# Mutating a Minibinder Against HutD

The target is the HutD protein from Alphaproteobacteria.

Target sequence: MPETVPKILPASDRRRTPSMEGGGETTAVAVDPPDSNASEFEWKVCLTSVASAGALSVLPGTDRTISVIEGNGLNIAVEGKPPVVLTPRSEPFAFPADAPATVSLVEGPVVVLNVMSRRQHWRHRVERRHLEGQHHLDAPGGVTILLSLGNLRVDAGHHAVELRRQDAILVEELVLLTTDIPVEAYLIRFTRV

Starting minibinder: SDDDAVEVYKKLTPEEKKEMAELLKAALASGDPKVDKATVQRFMDKFGMTKRQARELILNGGI

Modelled complex:
Amino acid sequence: MPETVPKILPASDRRRTPSMEGGGETTAVAVDPPDSNASEFEWKVCLTSVASAGALSVLPGTDRTISVIEGNGLNIAVEGKPPVVLTPRSEPFAFPADAPATVSLVEGPVVVLNVMSRRQHWRHRVERRHLEGQHHLDAPGGVTILLSLGNLRVDAGHHAVELRRQDAILVEELVLLTTDIPVEAYLIRFTRV
Amino acid sequence: SDDDAVEVYKKLTPEEKKEMAELLKAALASGDPKVDKATVQRFMDKFGMTKRQARELILNGGI
């Protein structure tokens, strides 16, 4: 097994910026290439609060998946598609980000997990996971990021780390996930096209 | 943190918030793939941001 130190992406390291979508705040969890802006990224993971209705950014050649992780709900209307309502219990919602879309709030602000990739070079999938006890998680080719919504121990080789709510980890090898009480998590995988 | 770029934004008037959003959109649309000194300086001068805050805004605030 590789002897690498696990790469934690802690919530405490993030810097808050104004969101241009819905009047809230956004923080970057991870981005590729490093230090790329909204016109330069190949893929990006961010957490965004949405405090008002509005239009989503139109992002050329981009696929986007939104999950509501906090709040009572978000209405999303993507042009040409039926409108959907997302809650923390909903599956992640994937759509083309180069189609016009609007959002509105069911009741009060929400926090969303926002995952984006340029479809020319990358594909992504986001899965919501319910973790109880112990689970193995593999990291097949590409990029694997796990975002935890609670306390979660991750064992990678001879190293162990603790994640708290909204901490993430770059999973580079087989890991063992352990929790004392049930935890929701989001598994994010990027693959090259 | 108290010095995050969002803290400058919160103190802006609604008109200044619109102006910042439009300026950011224009800066990202220019086709420059890198955060450059002139763009960073423009946000510092216009909104009273520190260099760190302006860089954070340009890198992370366009969505």

All structures here are computed models, and the binding outcomes are predicted from them, not measured.

## 1. V6N

Binder V6, in helix 1, rests against target R16, T17, P18 and E25. What happens with asparagine there?

Prediction: V6N is predicted to impair binding severely, leaving no reliable pose. This patch probably needs a nonpolar partner, since burying an amide is costly.

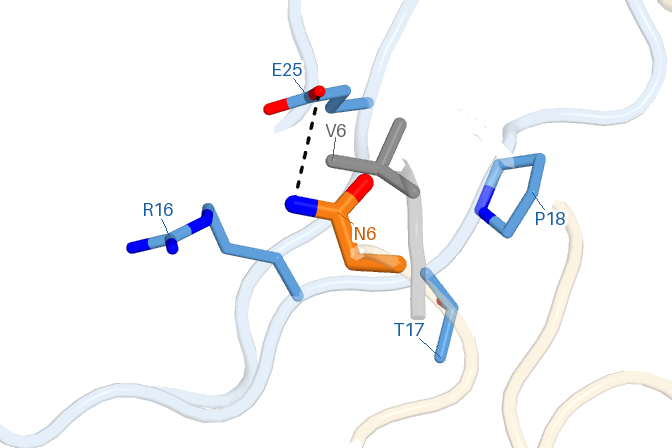
V6N is shown with target R16, T17, P18 and E25 (old side chain gray, new orange, target blue). In every panel, a dashed line is a polar contact in that particular model; the text counts only contacts that most of the models share.

## 2. D32A/E56F/G62N

Binder E56, in helix 4, forms a salt bridge with target R15. In the binder's loops, D32 has no steady contact and G62 grazes target M20, A38 and S57. How does this mutant fare?

Prediction: It is expected to be a much weaker binder, with no dependable placement. Phenylalanine cannot keep the salt bridge, but any of the mutations could be responsible.

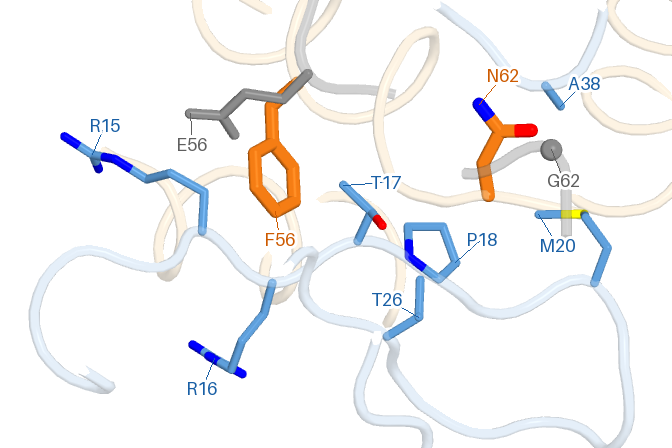
G62N and E56F are overlaid on the parent's pose near target R15, M20 and A38.

## 3. E56P/I63T

Binder E56 pairs with target R15, while the terminal I63 lies against target A38, F41 and M116. What does replacing both do?

Prediction: The pair is predicted to be very harmful, and no convincing complex forms. Proline may disrupt helix 4, and threonine offers less nonpolar surface.

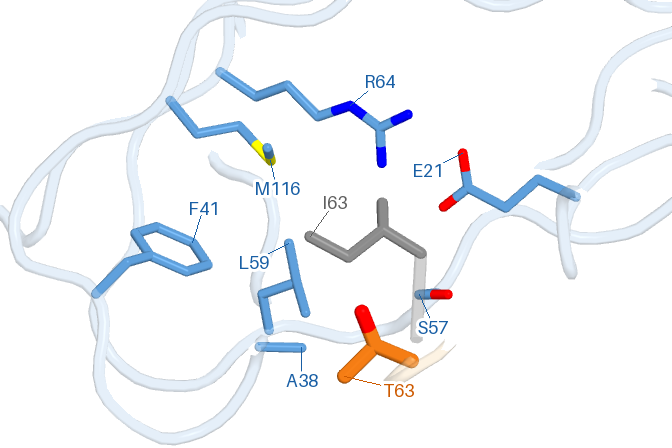
I63T is overlaid on the parent's pose near target A38, F41 and M116.

## 4. A5T/L24A/R55L

Binder A5 shares a backbone hydrogen bond with target R16, binder L24 touches target M20, and binder R55 has no steady partner. How does the mutant compare?

Prediction: It is far inferior by the score, and its pose is uncertain. Shortening L24 in helix 2 may uncover target M20, though that effect is not isolated.

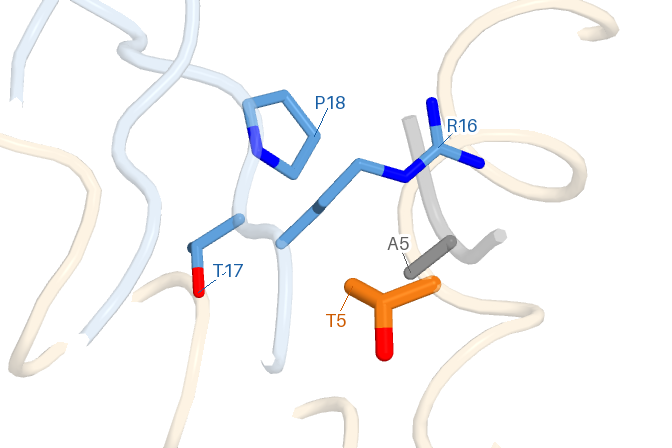
A5T appears beside target R16, T17 and P18.

## 5. D4P/N60V

Binder loop residue D4 forms salt bridges with target R15 and R16, and binder N60, in helix 4, touches target T17. What follows from mutating both?

Prediction: This is predicted to impair binding greatly, with no trustworthy pose. Losing the negative charge beside the arginines is one plausible cause.

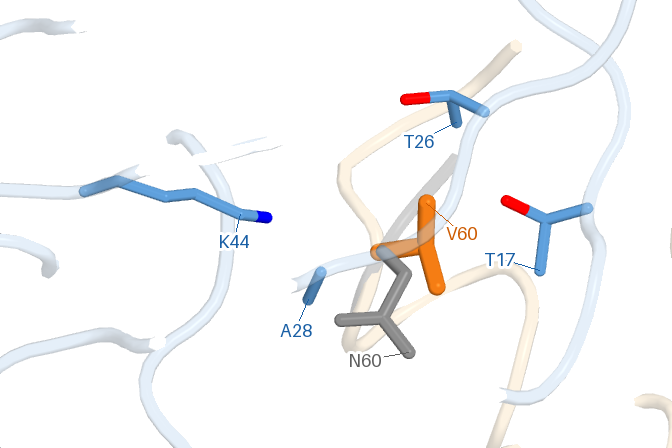
N60V is overlaid on the parent's pose near target T17 and T26.

## 6. S1Y/A5D/K10R

Binder S1 hydrogen-bonds to target R15 and R16, A5 to the target's R16 backbone, and K10 pairs with target E25. What do these mutations bring?

Prediction: The mutant is expected to bind far more weakly and cannot be placed reliably. The contacts do not reveal why.

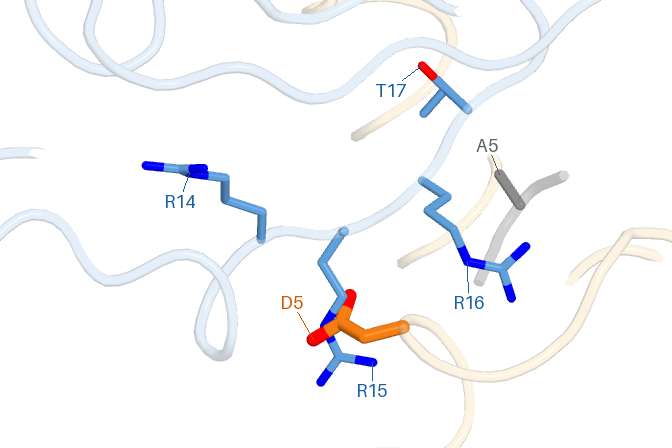
A5D is overlaid on the parent's pose near target R15 and R16.

## 7. V6K/L59I/G61Y

Binder V6 meets the patch around target P18, L59 touches target N37, and G61 brushes target T17, P18 and M20. What is the effect of changing them together?

Prediction: The set is predicted to be very harmful, with no settled pose. As with V6N, losing the compact nonpolar valine may be enough.

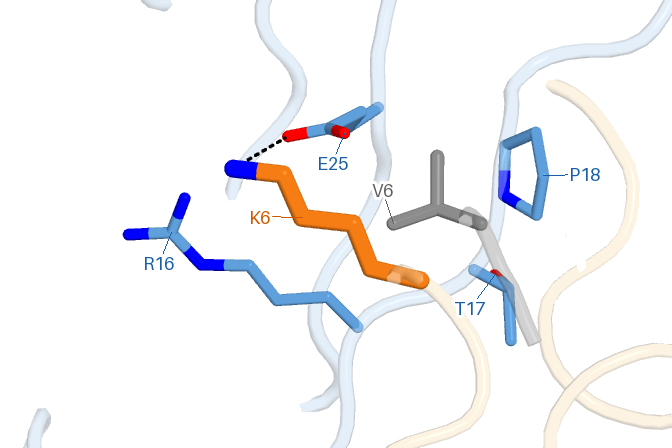
V6K appears among target R16, T17, P18 and E25.

## 8. D4Y/N60W

Binder D4 pairs with target R15 and R16, and N60 contacts target T17. How do aromatic replacements fare?

Prediction: They are far inferior by the score and give no credible complex. Lost charge or added bulk could explain it. The starting design is still the parent.

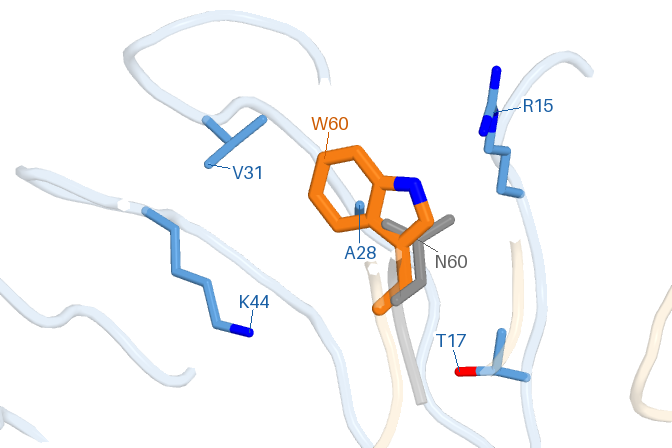
N60W appears near target R15, T17 and K44.

## 9. A5S/E56D

Binder A5 bonds to the backbone of target R16, and E56 pairs with target R15. What do an added hydroxyl and a shorter acid do?

Prediction: They are predicted to improve binding, and this mutant becomes the parent. S5 adds a hydrogen bond to the target's R16 backbone. D56 keeps the bridge to target R15, although binder D3 and D4 lose theirs. Either mutation could supply the gain.

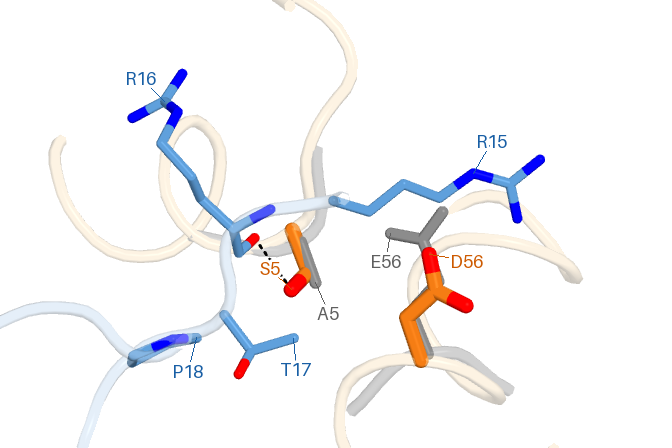
A5S and E56D appear with target R15 and R16.

## 10. S5T/L24I/L28A

Binder S5 bonds to target R16, while helix 2 residues L24 and L28 touch target M20 and N37, respectively. How does this combination compare?

Prediction: It is expected to be a weaker binder. In a shifted pose, T5 touches target P18, I24 still meets target M20, and A28 only grazes target V58, L59 and P60. Lost hydrogen bonds to target R16 may contribute.

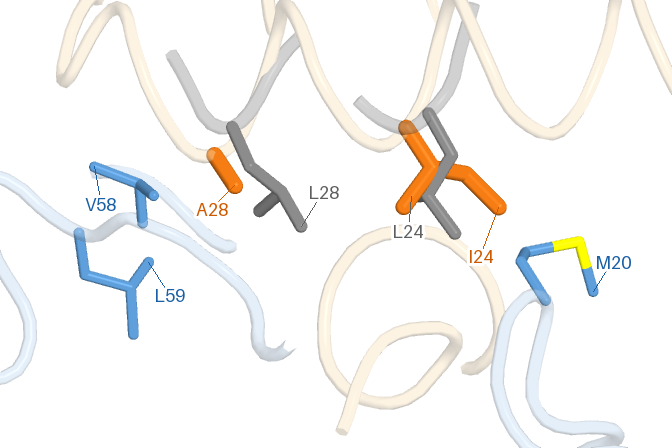
L28A and L24I appear near target M20, V58 and L59, with the parent overlaid on the new pose.

## 11. E7D/L24M

Binder E7, in helix 1, forms a salt bridge with target R16, and L24 touches target M20. What do these conservative mutations do?

Prediction: They are predicted to be harmless but no help, so the parent stays. The pose shifts, D7 loses the bridge, and M24 keeps its contact. New hydrogen bonds from binder D36 to target S39 may offset the losses.

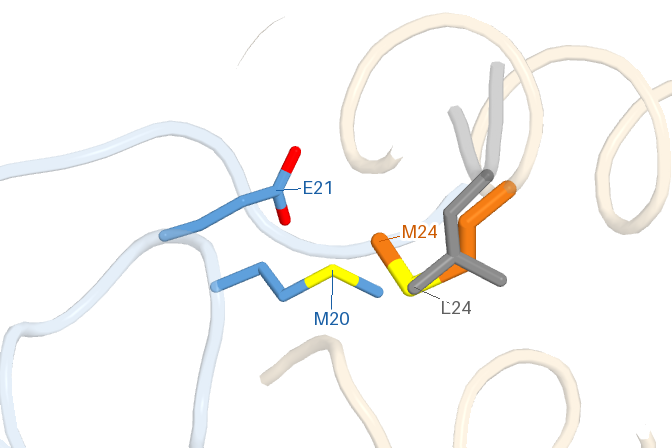
L24M appears near target M20 and E21, with the parent overlaid on the new pose.

## 12. S5D/L59Y/I63Q

Binder S5 bonds to target R16, L59 now contacts target D35 and K44, and I63 lies against target A38 and M116. What happens when all change?

Prediction: The mutations are predicted to impair binding sharply, leaving the pose unresolved. Aspartate at binder position 5 and a polar residue at 63 each appeared in earlier poor mutants, but neither is tested alone.

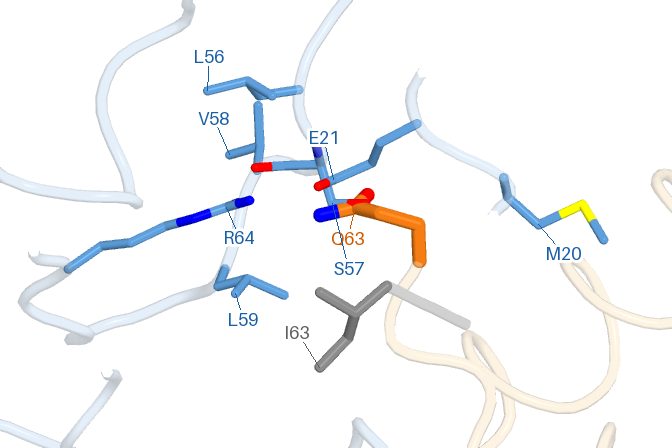
I63Q is overlaid on the parent's pose near target E21, S57 and R64.

## 13. D4M

Binder D4 touches target R15 and R16, forming a salt bridge with R16 and a hydrogen bond to its backbone. How does methionine compare?

Prediction: D4M is far inferior by the score. M4 still touches both arginines, but the polar bonds vanish, as do backbone bonds from binder S1, S5 and V6 to target R16. Packing apparently cannot replace the carboxylate.

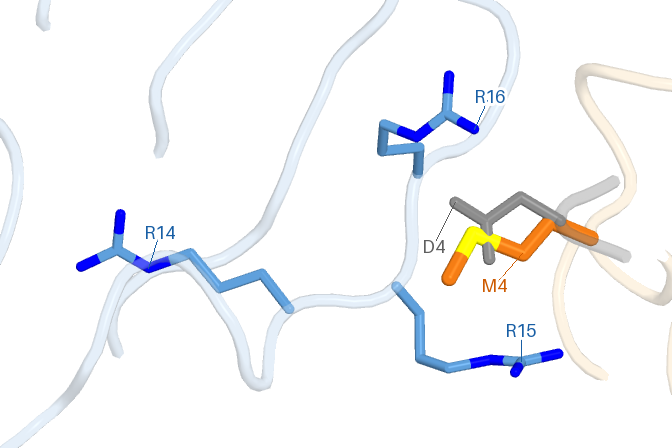
D4M appears beside target R14, R15 and R16.

## 14. D36E

Binder D36, in helix 3, has no steady target contact. What does lengthening it do?

Prediction: D36E is predicted to be helpful and is carried forward. The pose shifts, and E36 lies against target N37 and A38, hydrogen-bonding to the A38 and S39 backbones and the S39 side chain. The extra reach probably lets it grip this loop, outweighing losses such as the bridge from binder K10 to target E25.

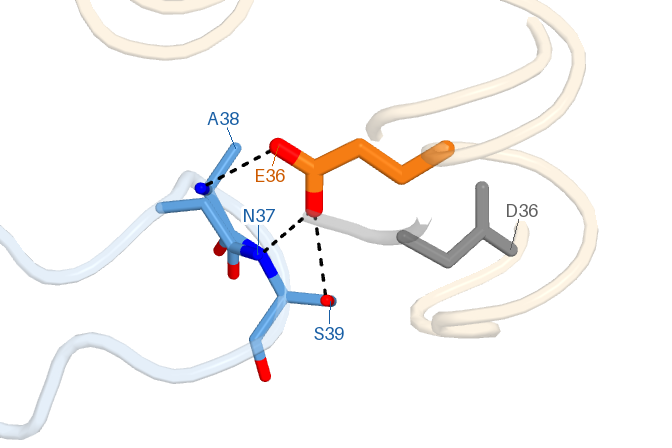
D36E appears with target N37, A38 and S39, with the parent overlaid on the new pose.

## 15. L24N/L28N/L57V

Binder L24 touches target M20, L28 now only skims target A38 and S57 through P60, and L57, in helix 4, meets target P18 and M20. What comes of replacing these leucines?

Prediction: The mutant is expected to be a stronger binder and becomes the parent. N24 retains target M20, N28 settles against target L59, and V57 adds target T17 to its contacts. A closer fit may explain the gain, though no mutation can be credited alone.

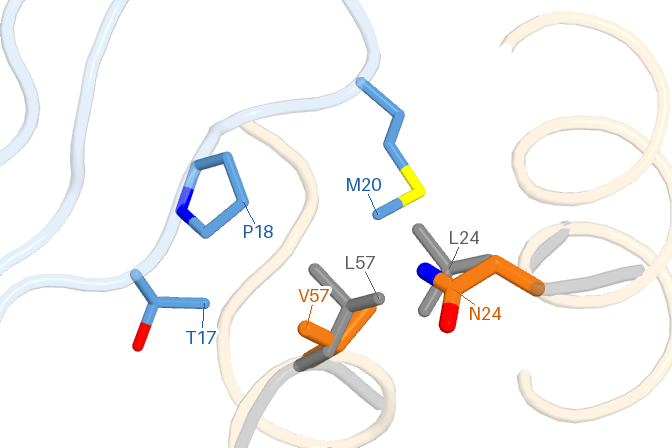
L57V and L24N appear around target T17, P18 and M20.

## 16. N28I/V57W

Binder N28 touches target L59, and V57 sits on target T17, P18 and M20. What do bulkier, nonpolar side chains do here?

Prediction: They are predicted to be very harmful. I28 adds contact with target S57 and W57 hydrogen-bonds to the target's P18 backbone, but binder E7 and Y9 lose target R16 and M20, respectively. Tryptophan may crowd its neighbors.

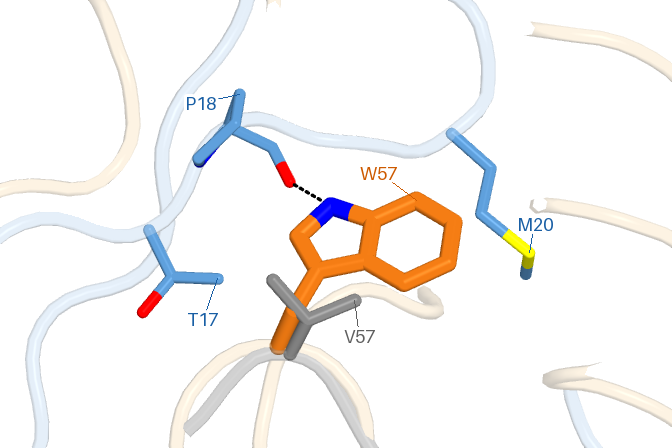
V57W appears against target T17, P18 and M20.

## 17. E7D/A21W/D56Y

Binder E7 and D56 pair with target R16 and R15, respectively, and A21, in helix 2, touches target M20. How does this mutant fare?

Prediction: It is expected to be a much weaker binder, without a reliable pose. E7D was tolerated earlier alongside L24M, so suspicion falls more on the bulk of W21 or the charge lost with D56Y.

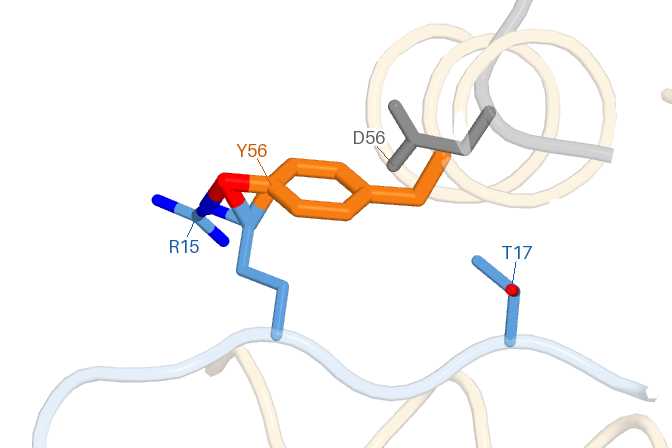
D56Y appears near target R15 and T17.

## What HutD wants from a binder

The best design is mutant 15, which carries A5S/L24N/L28N/D36E/E56D/L57V and is predicted to bind far better than the start.

Final sequence: SDDDSVEVYKKLTPEEKKEMAELNKAANASGDPKVEKATVQRFMDKFGMTKRQARDVILNGGI

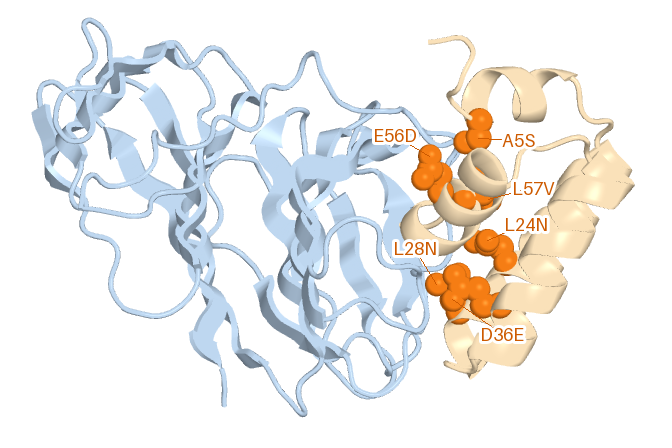
The final complex shows the target in pale blue and the binder in pale orange, with mutated side chains as orange spheres.

The predictions favor acids at binder positions 4 and 56, facing target R16 and R15, and glutamate at 36, reaching the target's N37 to S39 loop. They also favor compact nonpolar side chains at binder positions 6 and 57, around target T17 and P18. Single mutations support the choices at 4, 6 and 36. The evidence for 56 and 57, and for binder S5, N24, N28 and I63, comes only from combinations.

The models disfavor removing the charge of binder D4 or making V6 polar. Less certainly, they argue against proline at binder positions 4 and 56, and large aromatic rings at 21, 56, 57 and 59 through 61.